The target was a bacterial EndoU nuclease family protein from Anoxybacillus amylolyticus, possibly just one domain of it.

Target sequence: MFPKHMGEGEIKNLIMESVEKGKIRTKHPDGTMEYVYNPNKYGISEMITVVSKDGIIRTSYPIKGSSAVTKK

Starting nanobody (numbered sequentially along the chain): QVQLVESGGGLVQAGDSLRLSCAASGRTDIIVAMAWFRQAPGKEREFVAAILWNGGRTYYADSVRGRFTISKDNAKNTVNLRMNSLKSEDTAIYYCAAMLPGFESDPYDEKDYNYWGQGTQVTVSS

Co-folded model of the target and the binder:
Amino acid sequence: MFPKHMGEGEIKNLIMESVEKGKIRTKHPDGTMEYVYNPNKYGISEMITVVSKDGIIRTSYPIKGSSAVTKK
Amino acid sequence: QVQLVESGGGLVQAGDSLRLSCAASGRTDIIVAMAWFRQAPGKEREFVAAILWNGGRTYYADSVRGRFTISKDNAKNTVNLRMNSLKSEDTAIYYCAAMLPGFESDPYDEKDYNYWGQGTQVTVSS
Repeated sequence: MFPKHMGEGEIKNLIMESVEKGKIRTKHPDGTMEYVYNPNKYGISEMITVVSKDGIIRTSYPIKGSSAVTKK
Repeated sequence: QVQLVESGGGLVQAGDSLRLSCAASGRTDIIVAMAWFRQAPGKEREFVAAILWNGGRTYYADSVRGRFTISKDNAKNTVNLRMNSLKSEDTAIYYCAAMLPGFESDPYDEKDYNYWGQGTQVTVSS
């Protein structure tokens, strides 16, 4: 879950940054790709963005930093 | 940080065939689709063909369907456009474009493409 103080535009911009500058860590057999990105801002040190085979962003969430949920 | 370089343009006669190539470099691992657009002098740039990088699904403008074939070569990070049965109305600068992941994806819409080549001229004389 992204920090409450981020506006929708800021969240969308960060997610776009994560696919342009991040690394593809996982390519699934169905074509789904997982990007890992370390923005080091907004209280987020690491985030995941999941992209379908057609290039559509399905979900994105922080995994490390003060804004991250402790579950995986 | 994707660079695209087109090649293969030239002067041909109506009825001829021509093959365009687009070489991608840089962060090519993030490309989800590649496309060709074209622009004739004094006209708006228009969609020609696109191919999804994963799965290889293709899309064509009605004006080129059946005559043009888009294909990709994963080993060389290249996309090719084979143009058969060329007509004078195919004369244009042909641009290669690359799409990154986004919240929406329309292979026909130039606004969804993030990186563009410099273009290669195709001239078809009768």

All structures here were computed, and each mutation's effect was deduced from those predictions rather than measured.

Grafting R27K/P101N onto the starting design greatly loosened its predicted grip on the target. R27 in CDR1 had hydrogen-bonded to the backbone of target E20 and G22, while P101 in CDR3 had rested against target V19, Y35 and V51. The mutant had no reliable docked structure, so its contacts were unknown, but a polar asparagine seemed a poor match for that hydrophobic patch.

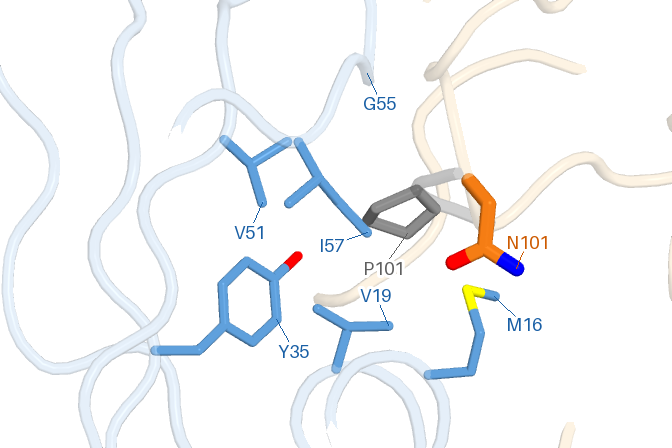
P101N overlaid on the earlier pose near target V19, Y35 and V51, with the old side chain gray, the new one orange and target residues blue. Dashes in these pictures mark polar contacts in a single prediction; some don't hold up in repeat predictions, and the text doesn't count them.

Carrying N54E/P101G, the binder was predicted to be far weaker than the running best, still the starting design. N54 in CDR2 had touched target K53 and hydrogen-bonded to the backbone of target G31. No trustworthy pose emerged. Glycine removed the proline ring, which could have cost both hydrophobic contact and loop rigidity.

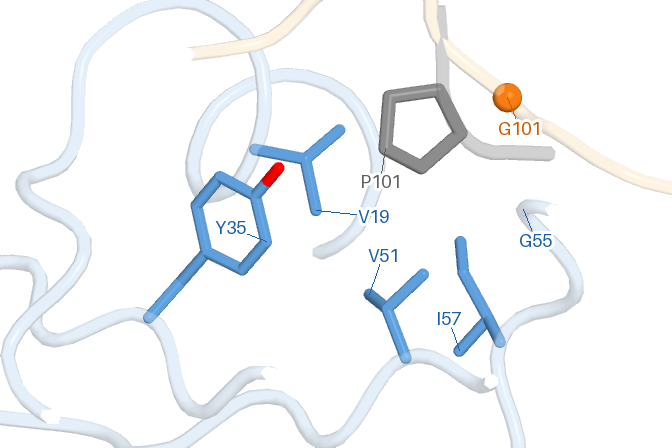
P101G overlaid on the earlier pose beside target V19, Y35 and V51.

For P101L/F103M, the computed effect on binding was strongly unfavorable. F103 in CDR3 had lain against K12, I15 and M16 of a target helix, plus I57 in a target loop. Both replacements were hydrophobic, yet the model could not place the mutant, suggesting that shape mattered as well as greasiness.

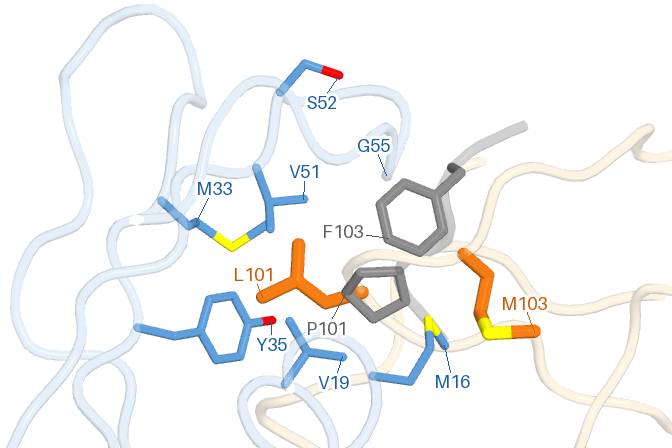
P101L/F103M overlaid on the earlier pose near target M16, V19, Y35 and V51.

Next came D29E/I30K/F103L/K111G, which sharply diminished predicted binding. In CDR1, D29 had grazed target I24 and I30 had leaned on target E20, while K111 in CDR3 had no lasting contact. Leucine may have covered less of the helix than the F103 ring, but with several mutations and no dependable pose, the cause stayed open.

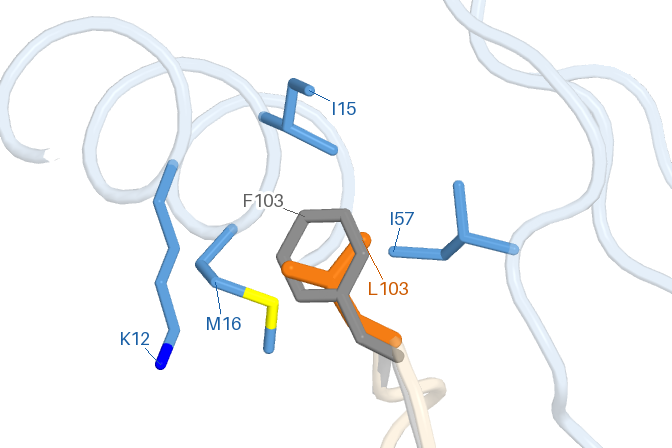
F103L beside target K12, I15, M16 and I57.

Judged against the running best, L100I/P101V/G102Y/Y115F had a much looser modelled hold. Among these CDR3 residues, L100 had touched target E20, Y115 had hydrogen-bonded to it, and the G102 backbone had paired with the backbone of target G55 and I57. The docking became uncertain. Phenylalanine lacked the hydroxyl for the E20 bond, and changing consecutive residues may have reshaped the loop.

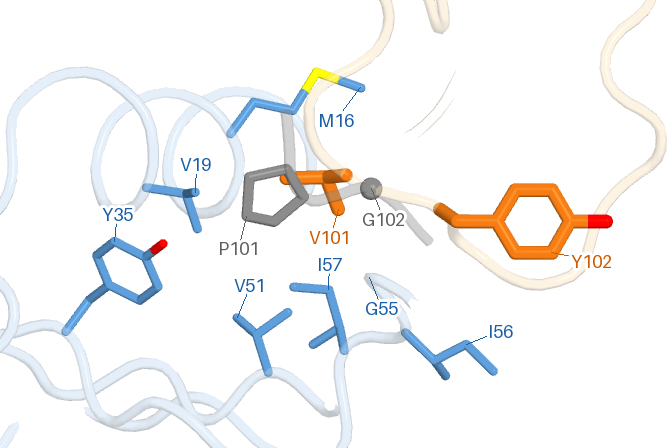
P101V/G102Y near target V19, Y35, G55 and I57.

With F103W/Y115I, the complex was expected to form far less readily. Tryptophan kept an aromatic ring at binder position 103, but perhaps one too large for the site, and isoleucine could not reproduce the Y115 hydrogen bond to target E20. No convincing pose was available to separate these explanations.

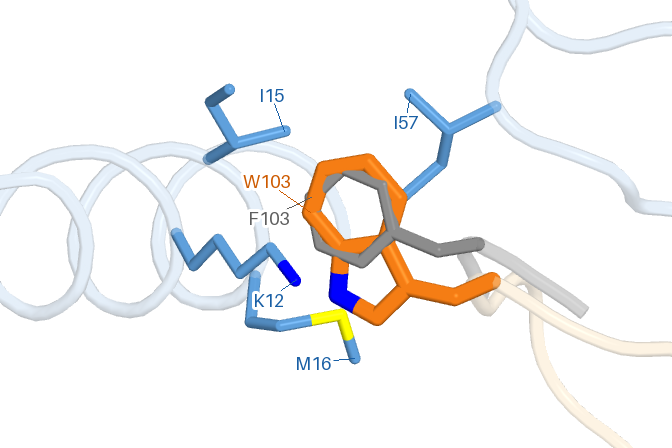
F103W against target K12, I15, M16 and I57.

Putting F103S/S105V onto the running best weakened its predicted grip severely and left it without a settled pose. S105 in CDR3 had touched target I56, a reasonable neighbor for valine. The likelier problem was the small, polar serine at 103, which could hardly cover target I15, M16 and I57 as phenylalanine had.

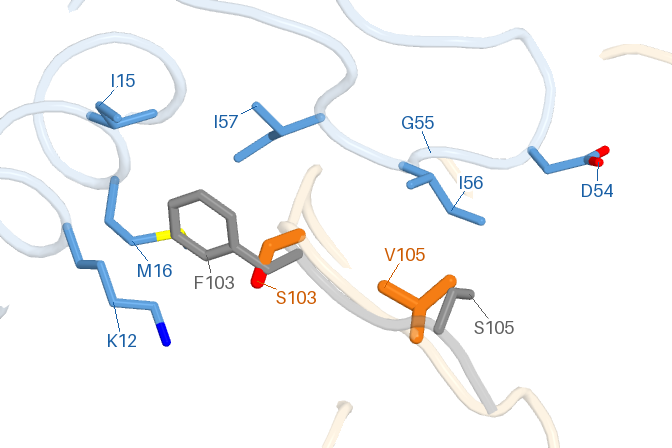
F103S/S105V overlaid on the earlier pose near target I15, M16, I56 and I57.

The I30V/L100D/G102K mutant was probably a weaker binder than the running best, going by the prediction. D100 put a negative charge close to target E20, a likely source of repulsion, and V30 only brushed target V19 and Y35. Binder Y115 lost its bond to E20 and P101 lost Y35, although binder L52 gained contact with target D54. K102 kept the backbone pairing with target G55 and I57, so that pairing did not require glycine.

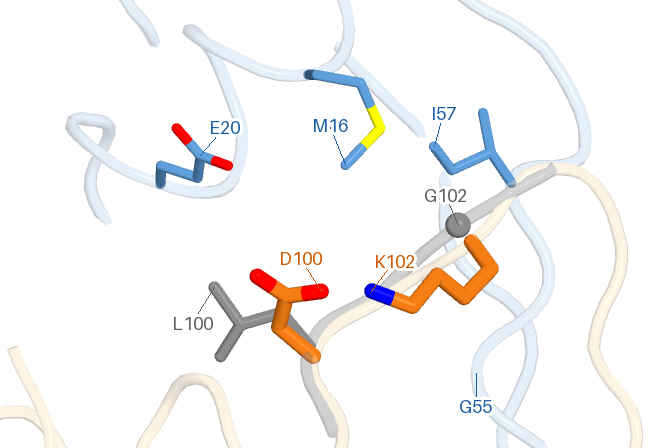
G102K/L100D near target M16, E20, G55 and I57.

The predicted effect of N54E/S105Y was unfavorable. E54 still touched target K53 but formed no salt bridge, and the hydrogen bond to target G31 disappeared. Y105 stayed against target I56, while binder P101 traded target Y35 for G55. The lost bond or the bulkier tyrosine might have been responsible.

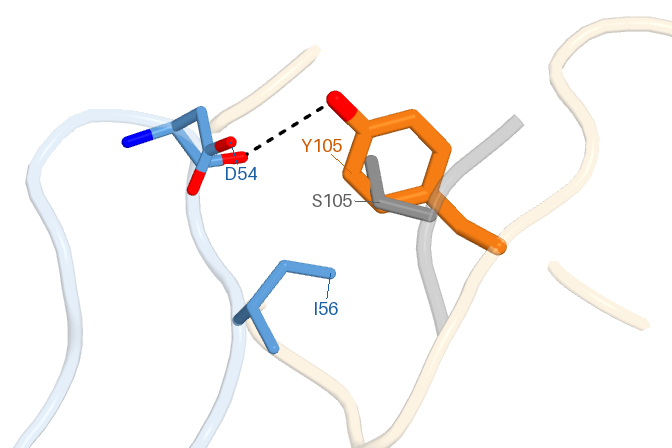
S105Y beside target D54 and I56.

When I30M/G102L was examined, modelled binding fell steeply and no credible pose remained. I30 had contacted target E20, and G102 had paired with target G55 and I57. Lysine had fitted at 102, so merely adding a side chain there was an unlikely explanation. Leucine's branching might have fitted badly, though the methionine could not be excluded.

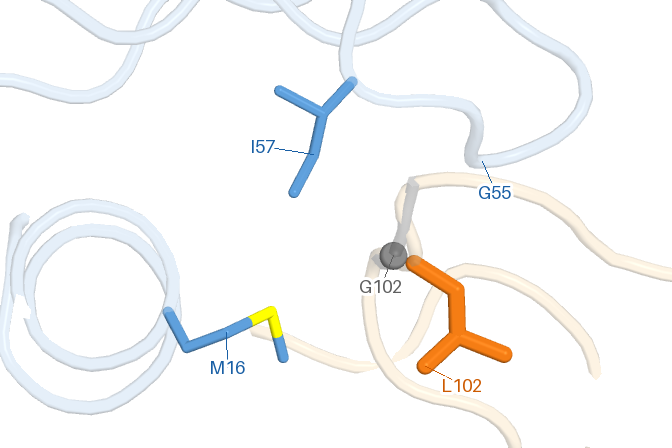
G102L near target M16, G55 and I57.

Compared with the running best, the predicted hold of I30F/W53I/S105T/Y108P was neither firmer nor looser. F30 spread across target V19, E20, G22, K23, I24 and Y35, and binder R27 gained contact with target K21, including a hydrogen bond to its backbone. T105 only skimmed target D54, G55 and I56, and binder positions 53 and 108 had no steady contact before or after. The broader CDR1 footprint brought no net gain, and the mutations were not kept.

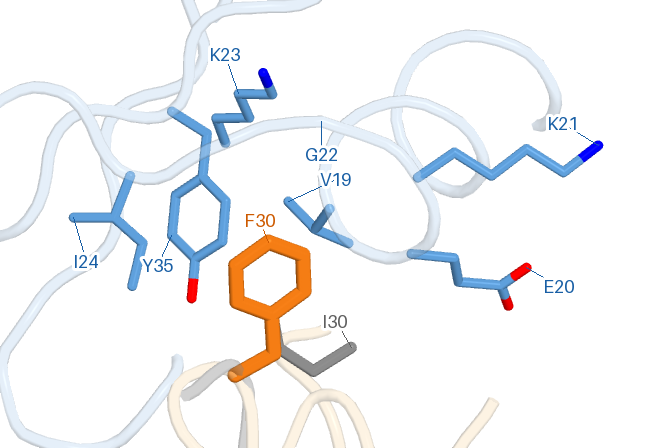
I30F among target V19, E20, G22, K23, I24 and Y35.

After L52I/P101D/F103P, the complex was predicted to form much less readily. L52 in CDR2 had only grazed target D54, so the CDR3 changes were the stronger suspects. They would have put a charge against target V19 and V51 and removed the aromatic ring from the helix, although the docking was too uncertain to confirm this.

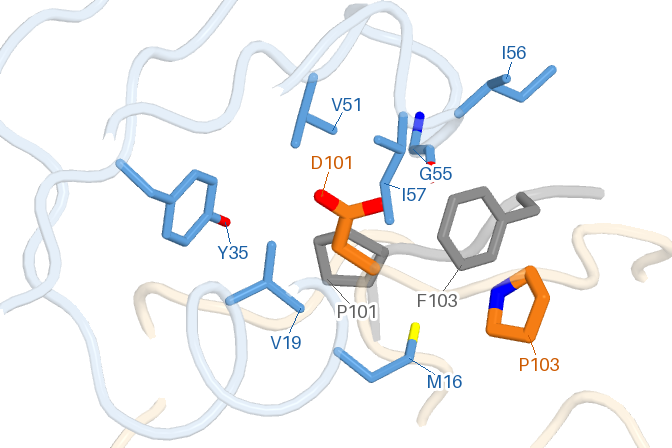
P101D/F103P overlaid on the earlier pose near target M16, V19, V51 and I57.

Grafting on R27T/I30L/G102N loosened the computed grip. T27 hardly reached target E20 and lacked the arginine's bonds to the target backbone, and binder Y115 also lost its bond to E20. L30 touched target E20 and Y35, binder L52 picked up target D54, and N102 kept the backbone pairing while touching target M16. The added packing apparently did not make up for the lost hydrogen bonds.

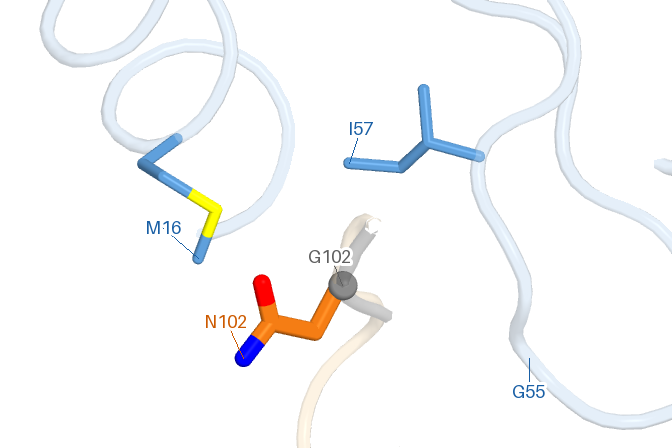
G102N beside target M16, G55 and I57.

Carrying I30F/F103D, the nanobody was expected to be a far weaker binder, and it could not be docked reliably. F30 had already appeared in a mutant that held its ground, which pointed toward D103. A short, charged side chain would have been costly to bury against target I15, M16 and I57.

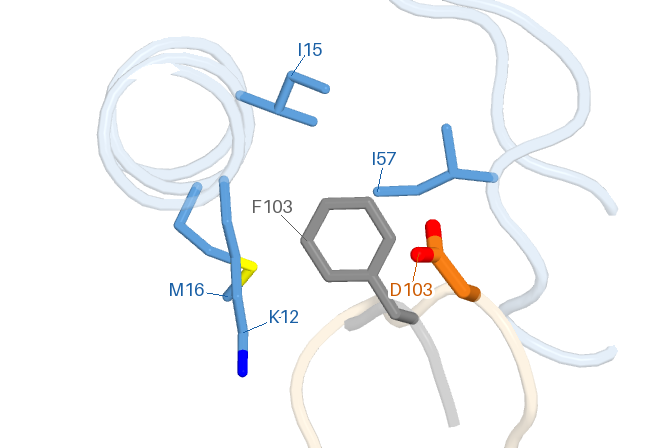
F103D facing target K12, I15, M16 and I57.

For R27N/F103R, the modelled effect was heavily unfavorable, with no well-defined pose. Asparagine may have been too short to make R27's bonds to the target backbone. Arginine at 103 offered length and a flat end, but would have brought positive charge to a largely hydrophobic site bordered by target K12.

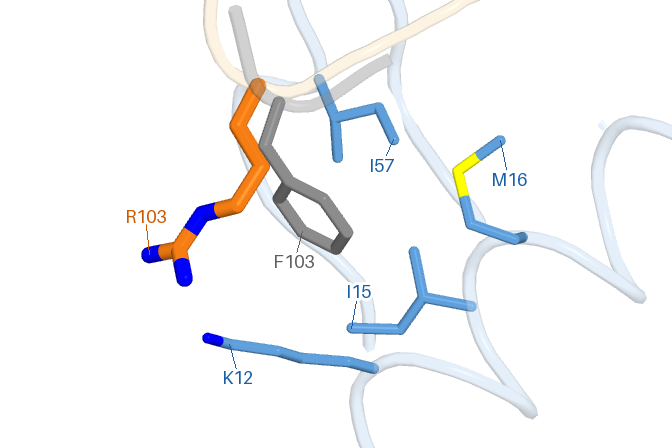
F103R near target K12, I15, M16 and I57.

V32T/G102R was examined next, and it enhanced predicted binding. T32 in CDR1 touched target G55 as the similarly shaped valine had, and R102 preserved the backbone pairing with target G55 and I57. Binder P101 lost contact with target Y35. The contacts did not explain the gain, and neither mutation could be credited alone. Both were carried forward in the new running best.

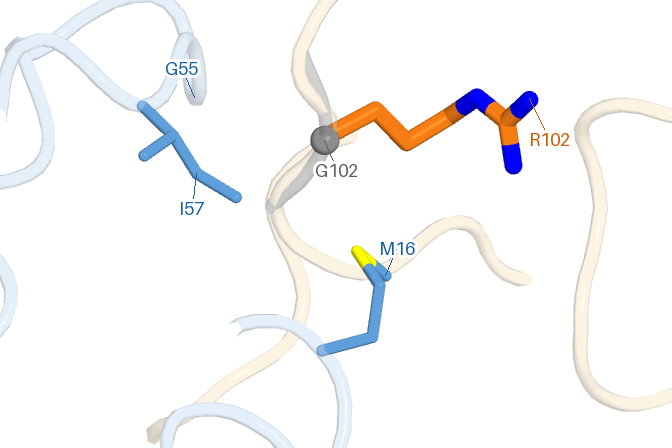
G102R beside target M16, G55 and I57.

Against that running best, N54S/S105I/D106N had a firmer predicted hold. S105 had by then been barely in reach of target I56, whereas I105 packed against it, a plausible hydrophobic gain. S54 still touched target K53 but gave up the hydrogen bond that N54 had made to the K53 backbone in the preceding design. Binder position 106 had no steady contact either way. All these mutations were kept.

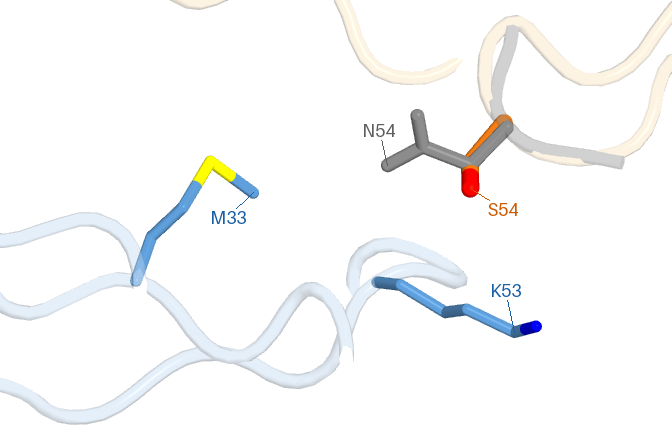
N54S near target M33 and K53.

With P101S/R102K/F103L added, the complex was expected to form far less readily, and its geometry became uncertain. P101 had been resting on target V19 and V51, and F103 on target K12, I15, M16 and I57. Since lysine at 102 had earlier supported the backbone pairing, losing the rings on either side seemed the more probable cause.

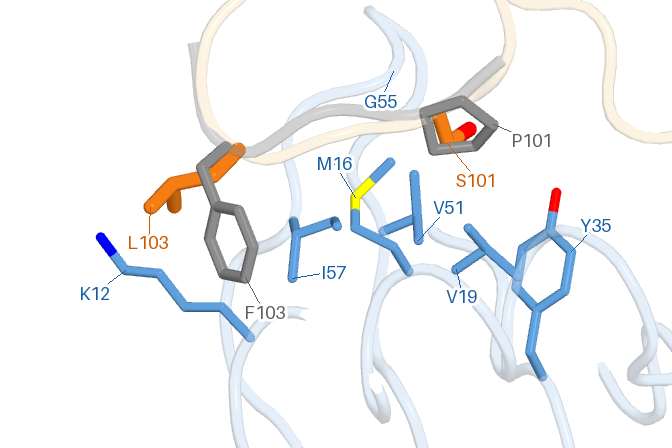
P101S/R102K/F103L is represented by P101S and F103L, overlaid on the earlier pose near target M16, V19, V51 and I57.

Grafting R27E/I30K/L52R/P107V onto the running best greatly improved its predicted grip. Where I30 had simply touched target E20, K30 hydrogen-bonded to the backbone of target V19, E20 and G22 and lay against Y35. This region marked the end of a helix, where exposed carbonyls would suit a positive charge. E27 gave up R27's bond to G22 and barely met the target, so the lysine seemed to take over that role.

In the same mutant, R52, replacing a leucine with no steady contact, bonded to the backbone of target D54. Binder T32 did likewise, and binder D29 formed a salt bridge with target K27. V107 made no lasting contact. The new bonds appeared to outweigh the lost T32 contact with target G55, S54 contact with target K53 and Y115 bond to target E20. I30K had also been in a much weaker mutant that included F103L, so any benefit probably depended on context. All these mutations were kept.

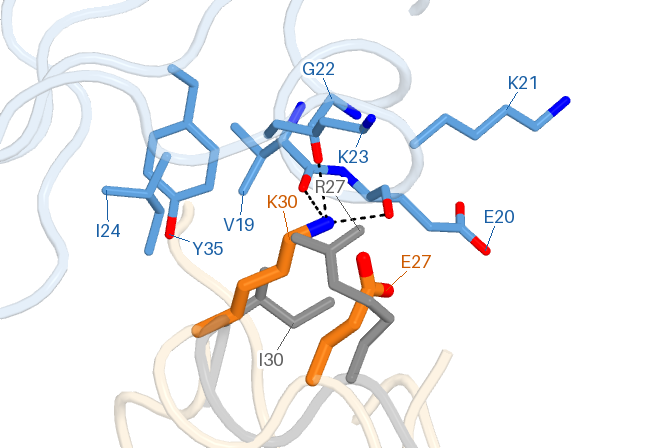
I30K/R27E near target V19, E20, G22 and Y35.

That mutant was the best overall, with a confidently modelled interface and far better predicted binding than the start. It carried R27E/I30K/V32T/L52R/N54S/G102R/S105I/D106N/P107V.

Final sequence: QVQLVESGGGLVQAGDSLRLSCAASGETDKITAMAWFRQAPGKEREFVAAIRWSGGRTYYADSVRGRFTISKDNAKNTVNLRMNSLKSEDTAIYYCAAMLPRFEINVYDEKDYNYWGQGTQVTVSS

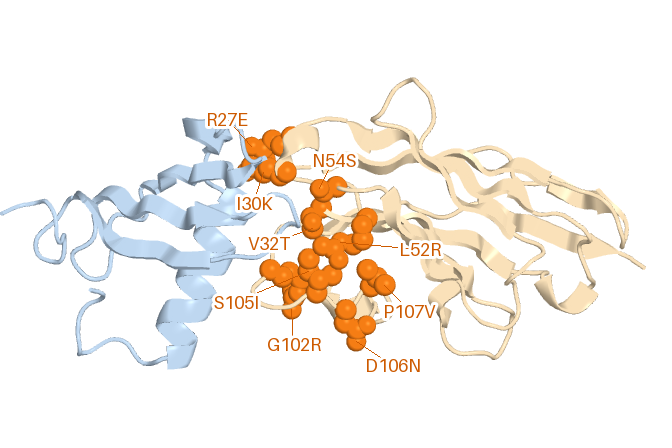
The final complex, with the target pale blue, the binder pale orange and side chains that differ from the start as orange spheres.

For this target, the predictions favored a CDR3 core with proline at 101 against target V19 and V51, and phenylalanine at 103 against target K12, I15, M16 and I57. Every mutant that replaced either fared far worse, although each carried other changes too. Between them, position 102 paired its backbone with target G55 and I57, and the favored arginine also touched target M16 in the final design. Leucine at 100 beside target E20 and isoleucine at 105 against target I56 completed the core.

Around that core, the predictions favored side chains that could bond to the target's backbone: lysine at 30 for V19, E20 and G22, and threonine at 32 and arginine at 52 for D54. Aspartate at 29 complemented target K27. Binder R27 and the Y115 hydrogen bond proved dispensable once that network was present. The models argued against replacing P101 or F103, even with other hydrophobic residues, and more tentatively against leucine or tyrosine at 102 and an acidic residue at 100 next to target E20.